The target was a DNA-binding transcriptional regulator of the ArsR family, from Pseudomonadota.

Target sequence: MMEIKAALAALSSLGHETRLAAFRQLVQAGPDGLCVGDLRARLDLPPATLTAHLNVLRAAGLVLDEREGRVIRLRADYAQMDALIGYLTENCCAGSASCGPVQACKPRRKGA

Starting minibinder sequence: SNPFDEARLRELGREAVRAIERAGWEDEILRNAIRIVVQMIVDEGNVRGAERAVRAIESAKSPDEALYRVAEIADQ

The predicted pose of the binder on its target:
Amino acid sequence: MMEIKAALAALSSLGHETRLAAFRQLVQAGPDGLCVGDLRARLDLPPATLTAHLNVLRAAGLVLDEREGRVIRLRADYAQMDALIGYLTENCCAGSASCGPVQACKPRRKGA
Amino acid sequence: SNPFDEARLRELGREAVRAIERAGWEDEILRNAIRIVVQMIVDEGNVRGAERAVRAIESAKSPDEALYRVAEIADQ
Repeated sequence: MMEIKAALAALSSLGHETRLAAFRQLVQAGPDGLCVGDLRARLDLPPATLTAHLNVLRAAGLVLDEREGRVIRLRADYAQMDALIGYLTENCCAGSASCGPVQACKPRRKGA
Repeated sequence: SNPFDEARLRELGREAVRAIERAGWEDEILRNAIRIVVQMIVDEGNVRGAERAVRAIESAKSPDEALYRVAEIADQ
């Protein structure tokens, strides 16, 4: 169960344009994630700038890295993301059934 | 490596830490991220970059501004 301090850290880390974009790229890449070089190229960021933002996301628990030979692979921490969403939506509308349900992520539809 | 530059870089690293502390920002994750980037500048032997980093931290209005400016210096 996520605590308020962890939720605040995650929200603060995502409250920056570059970090939100980086995190969304990793979420959309799926469980395999992206290597650091690919993420940097997608965001068009210099190396120290990306490193700085990744350090913030890692410390907030939102990004995981794994050494893969001579490269670093980055992944979104989906469990932490789900915990944050659960924290934010816990006891929605005081438990009232009249509040719309929190929906699972849906695949992007053509033309939708 | 120049011993004068090495001593100056260590002092500038300490000055950056003091500047972060004087800024009084409460976000420990962002404060630590700034420290890490400053250390990258120091480790590269970039005396002018370290001096600019201290000034950037001192003039920044937020920890995100400070992080952005210090990272920009490190990338030069």

All structures and binding effects described here were computed, and confirming them would take experiments.

The first step made three swaps in the binder's second helix, isoleucine 29 to aspartate, alanine 33 to aspartate and isoleucine 36 to alanine, and gave a large predicted loss. Ile29 had rested against the target's Val56, Ala59 and Ala60, Ala33 had grazed Ala52 and Val56, and Ile36 had lain against Asn55. The variant could not be placed reliably on the target. Two carboxylates probably suited this nonpolar surface poorly, although no single swap could be blamed.

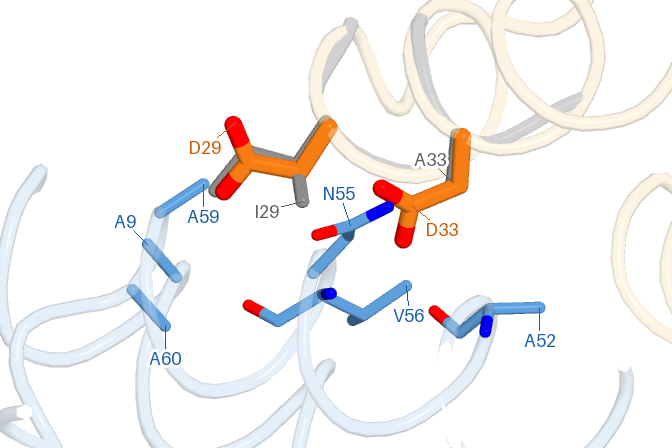
Isoleucine 29 and alanine 33 to aspartate, overlaid on the earlier pose near target Ala52, Val56, Ala59 and Ala60, with old side chains gray, new ones orange and target residues blue. Dashes in these pictures mark polar contacts in a single prediction; only those that persist from model to model count as bonds in the text.

Leucine 67 to arginine, in the fourth helix of the starting design, was predicted to bind far worse. The leucine had covered the target's Ala52, and no dependable binding mode emerged with arginine. A long, charged side chain was presumably hard to bury against a methyl group.

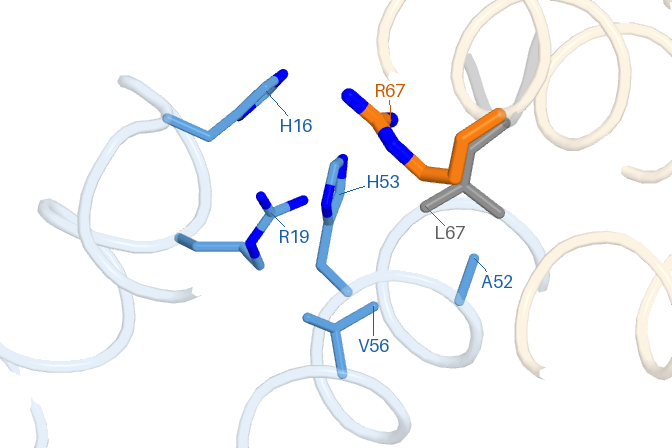
Leucine 67 to arginine, overlaid on the earlier pose near target His16, Arg19, Ala52 and His53.

Isoleucine 36 to valine, in the second helix, was expected to enhance affinity and was carried forward. Isoleucine had pressed against the target's Asn55, whereas valine, one carbon smaller, only brushed it. The lighter contact did not itself explain the gain, but suggested that hydrophobic bulk was unnecessary beside this polar residue.

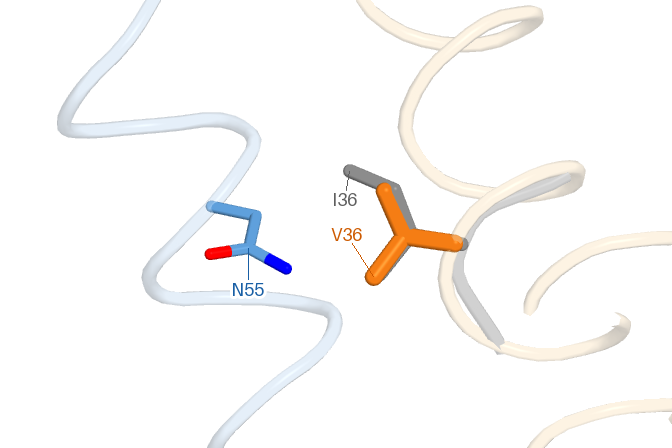
Isoleucine 36 to valine beside target Asn55.

The next step combined aspartate 27 to phenylalanine, leucine 67 to arginine and alanine 74 to serine, and the variant was expected to be a much weaker binder than the best design so far. Asp27, in a binder loop, had hydrogen-bonded to the target's Ser12, while Leu67 had met target Ala52 and Ala74 had just reached target Ala48. No convincing complex was obtained. The arginine had already been damaging alone, but the three contributions could not be separated.

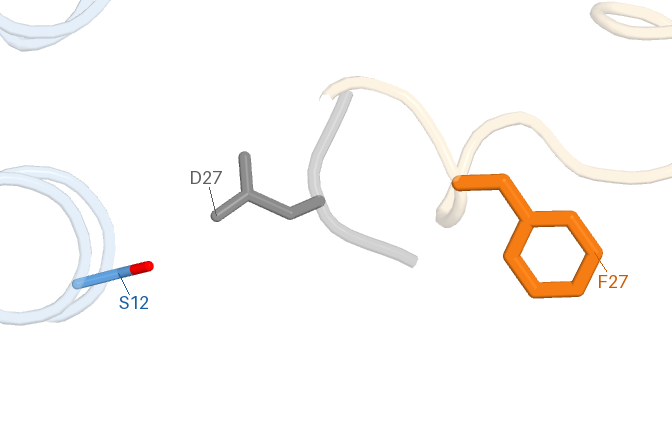
Aspartate 27 to phenylalanine, overlaid on the earlier pose beside target Ser12.

Swapping leucine 30 to alanine in the second helix brought a large predicted loss. Leucine had sat against the target's Val56, while alanine made no lasting contact. Binder Asp27 also lost its hydrogen bond to target Ser12, and binder Asp64 and Ala71 lost their packing against His16 and Thr49, respectively. The leucine thus appeared to help seat the wider interface.

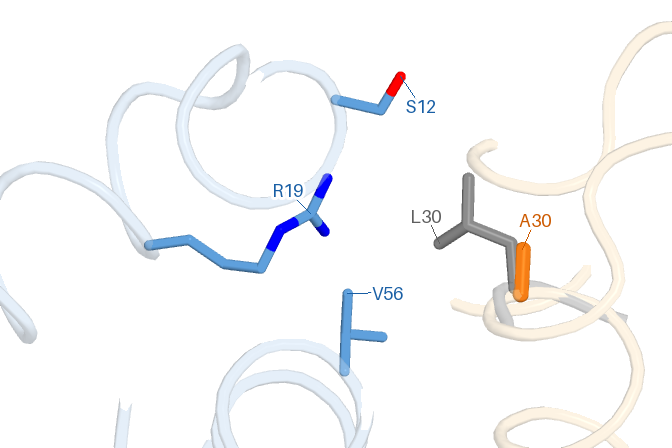
Leucine 30 to alanine, with target Ser12, Arg19 and Val56.

Aspartate 27 to tyrosine was expected to reduce affinity sharply. The swap removed the loop carboxylate that had bonded to target Ser12, and left the binder's placement uncertain. Tyrosine can also form hydrogen bonds, but its ring probably held the hydroxyl too far out to substitute.

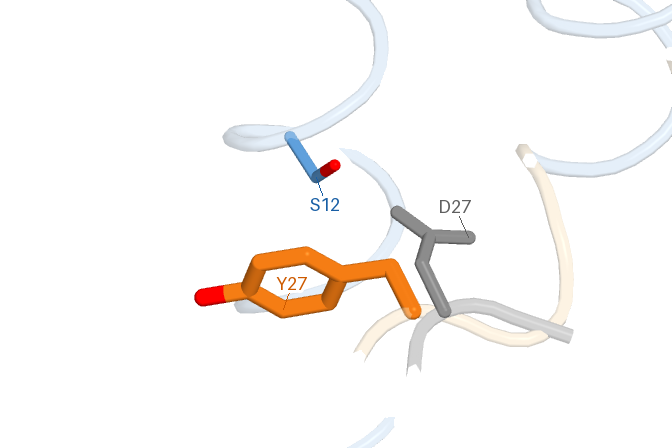
Aspartate 27 to tyrosine beside target Ser12.

At the same position, aspartate 27 to glutamine was predicted to bind far worse. Again the model settled on no reliable arrangement in place of the one bonded to target Ser12. Since a flexible amide fared as poorly as an aromatic ring, the site seemed to need aspartate's short reach, its charge, or both.

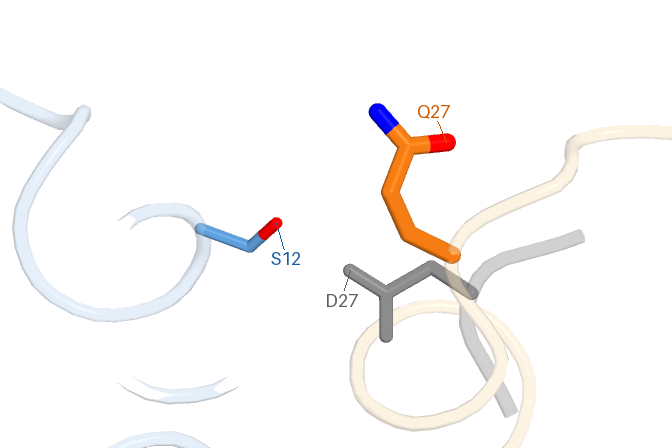
Aspartate 27 to glutamine beside target Ser12.

Three swaps in the second helix, valine 36 to proline, valine 37 to threonine and glutamine 39 to arginine, together gave a predicted gain and were all kept. Pro36 brushed target Asn55 as valine had, Thr37 touched target Ala52 more lightly than its predecessor, and position 39 made no persistent contact in either form. Elsewhere, binder Ile29 gained contact with target Ala9. Proline can bend a helix and may have adjusted its fit, but no swap could be credited individually.

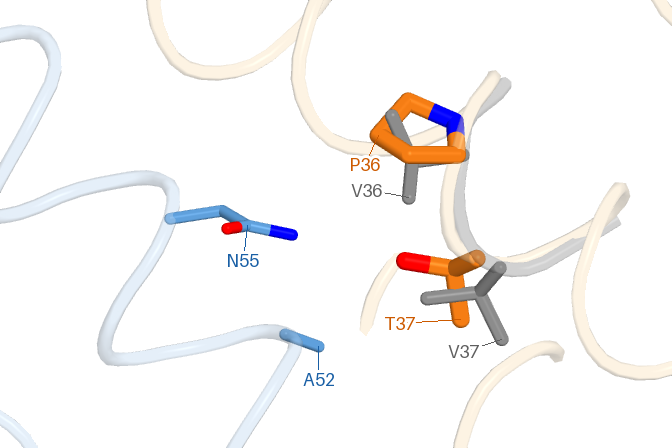
Valine 36 to proline and valine 37 to threonine, with target Ala52 and Asn55.

Glutamate 44 to aspartate, further along that helix, left predicted binding essentially unchanged and was not adopted. Neither residue engaged the target consistently, so shortening the side chain while preserving its charge plausibly mattered little.

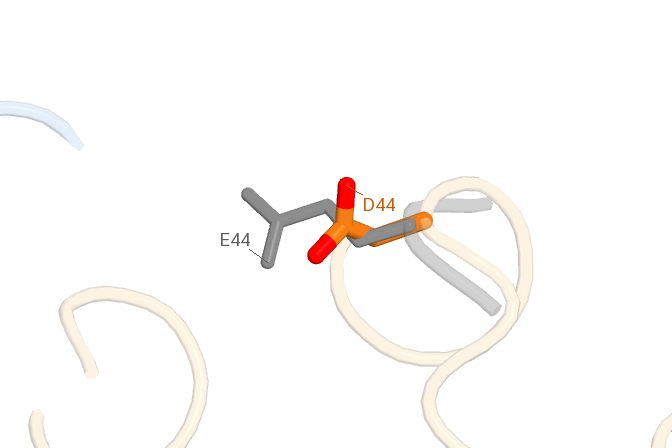
Glutamate 44 to aspartate, with no target residue near enough to be drawn.

Isoleucine 29 to aspartate, this time alone, was expected to make a much weaker binder. Isoleucine had spanned the target's Ala9, Val56, Ala59 and Ala60, of which aspartate retained only Ala59. Lost hydrophobic coverage and the cost of stripping water from a carboxylate were the likely causes.

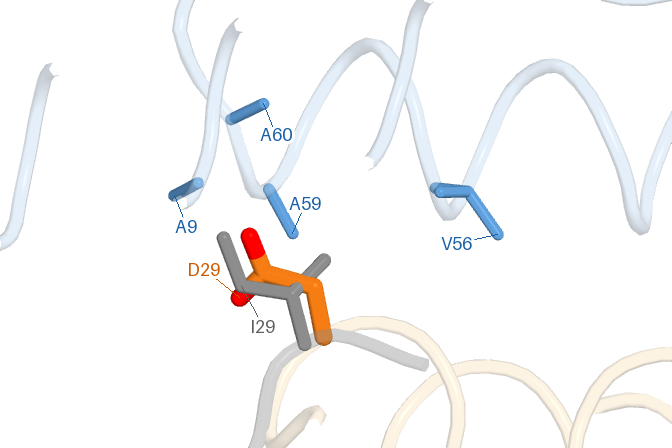
Isoleucine 29 to aspartate among target Ala9, Val56, Ala59 and Ala60.

With alanine 74 to leucine, in the fourth helix, the design was predicted to bind far worse. Leucine made fuller contact with target Ala48 than alanine had, but binder Met40 lost its own contact with that residue. The larger side chain may have displaced a better-placed neighbour.

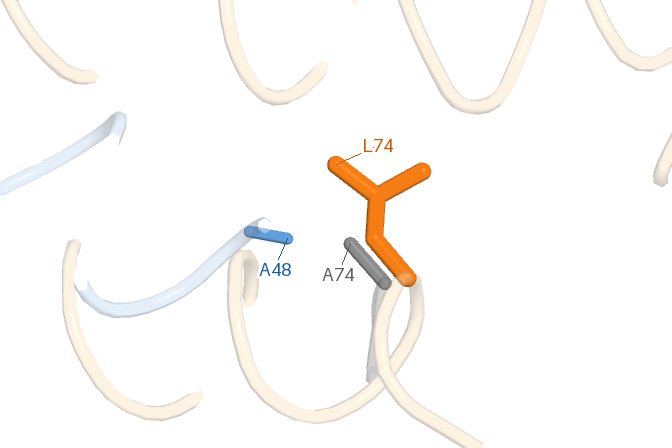
Alanine 74 to leucine beside target Ala48.

Tyrosine 68 to aspartate, also in the fourth helix, produced a large predicted gain, and the variant became the best design so far. Tyrosine had found no stable partner, whereas aspartate hydrogen-bonded to the target's His16 and His53. A compact carboxylate is well suited to accepting bonds from histidine rings, and this apparently outweighed the loss of contact between binder Ile29 and target Ala9.

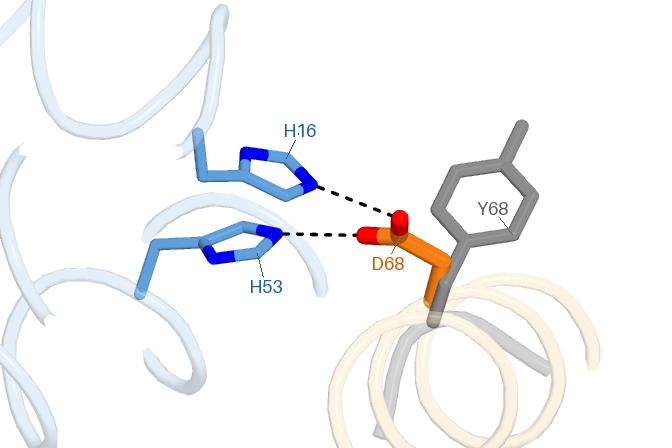
Tyrosine 68 to aspartate, with target His16 and His53.

Threonine 37 to valine restored a starting residue and was expected to reduce affinity greatly. Threonine had only skimmed target Ala52, yet the valine variant had no trustworthy bound structure. The swap merely exchanged a hydroxyl for a methyl group, and the contacts did not explain so large an effect.

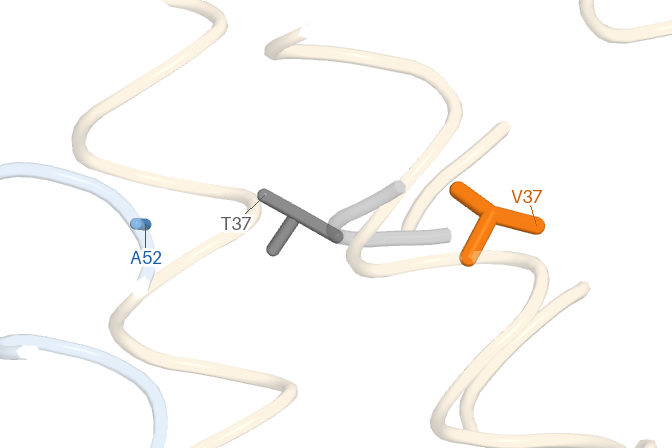
Threonine 37 to valine, overlaid on the earlier pose beside target Ala52.

The following step, aspartate 64 to tyrosine in the fourth helix, gave a large predicted loss. Aspartate had lain against target His16 and formed a salt bridge with Arg19, while tyrosine made only glancing contact with Ser12 and Arg19. Binder Asp68 also lost its histidine bonds, and binder Ala71 its contact with target Thr49. The charge pair probably helped hold this helix in register.

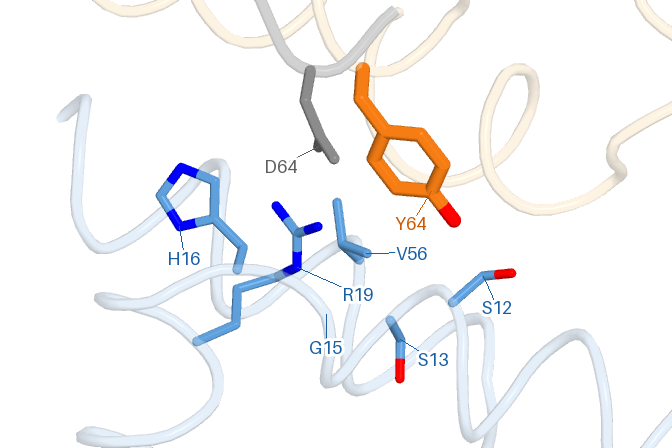
Aspartate 64 to tyrosine near target Ser12, His16 and Arg19.

A variant carrying leucine 30 to glutamine, alanine 33 to arginine and alanine 74 to valine was predicted to bind much worse. Arg33 and Val74 settled against target Val56 and Ala48, respectively, but Gln30 did not keep leucine's hold on Val56, and binder Ile29 parted from Val56 and Ala60. The new contacts seemingly could not replace the original hydrophobic packing, though each swap's share remained unknown.

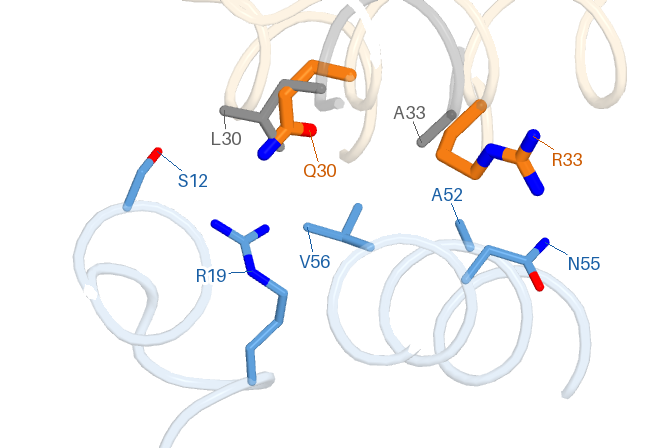
Leucine 30 to glutamine and alanine 33 to arginine near target Ala52, Asn55 and Val56.

Threonine 37 to valine, arginine 39 to glutamine and glutamate 44 to aspartate together made no appreciable difference to predicted affinity and were not retained. Val37 sat more closely against target Ala52 than threonine had, and positions 39 and 44 still had no regular partner on the target. Valine was therefore tolerated in this company despite its large predicted cost alone, a difference the contacts left unexplained.

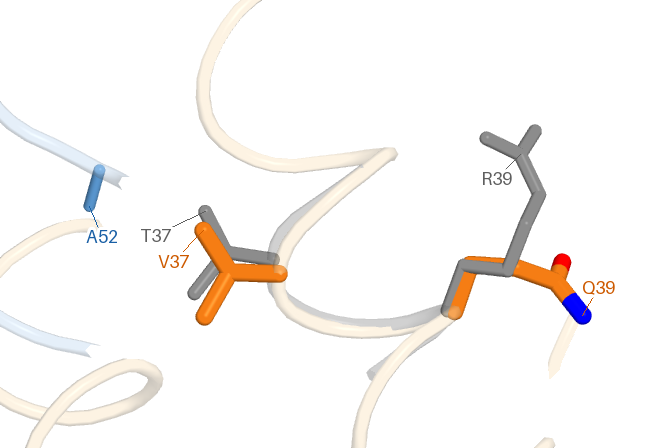
Threonine 37 to valine and arginine 39 to glutamine, with target Ala52.

The best design overall differed from the start by isoleucine 36 to proline, valine 37 to threonine, glutamine 39 to arginine and tyrosine 68 to aspartate. It was expected to be a much stronger binder than the starting design, and its interface was modelled with confidence.

Final sequence: SNPFDEARLRELGREAVRAIERAGWEDEILRNAIRPTVRMIVDEGNVRGAERAVRAIESAKSPDEALDRVAEIADQ

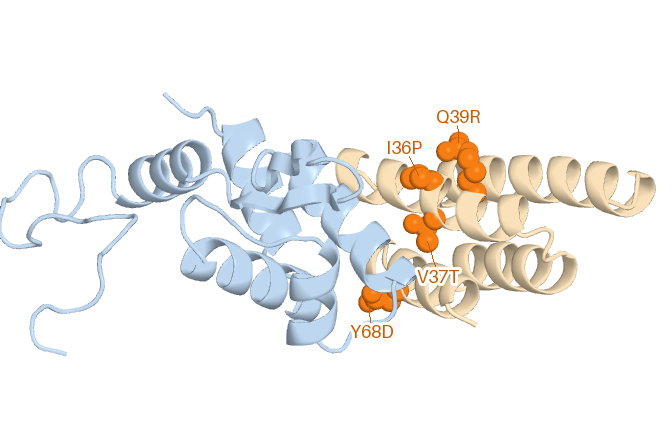
The final complex, with the target pale blue, the binder pale orange and side chains that differ from the start shown as orange spheres.

Taken together, the predictions favored a binder that combined aliphatic packing with short, acidic side chains. Binder Ile29, Leu30 and Leu67 covered the nonpolar face formed by target Ala52, Val56, Ala59 and Ala60. Aspartate was favored at binder position 27 for target Ser12, at 64 for Arg19, and at 68 for His16 and His53. Binder Met40, Ala71 and Asp75 completed the modelled interface along the target's Pro46 to Thr51 stretch, with Asp75 hydrogen-bonding to Thr49 and the backbone of Ala48 and Thr49, although these three were never varied.

The predictions also favored alanine at binder position 74 and something smaller than isoleucine at 36, while the preference at 37 depended on other residues. They argued against putting charge into the hydrophobic patch, shortening Leu30, replacing Asp27 or Asp64 with larger neutral residues, and adding bulk that won a contact at a neighbour's expense.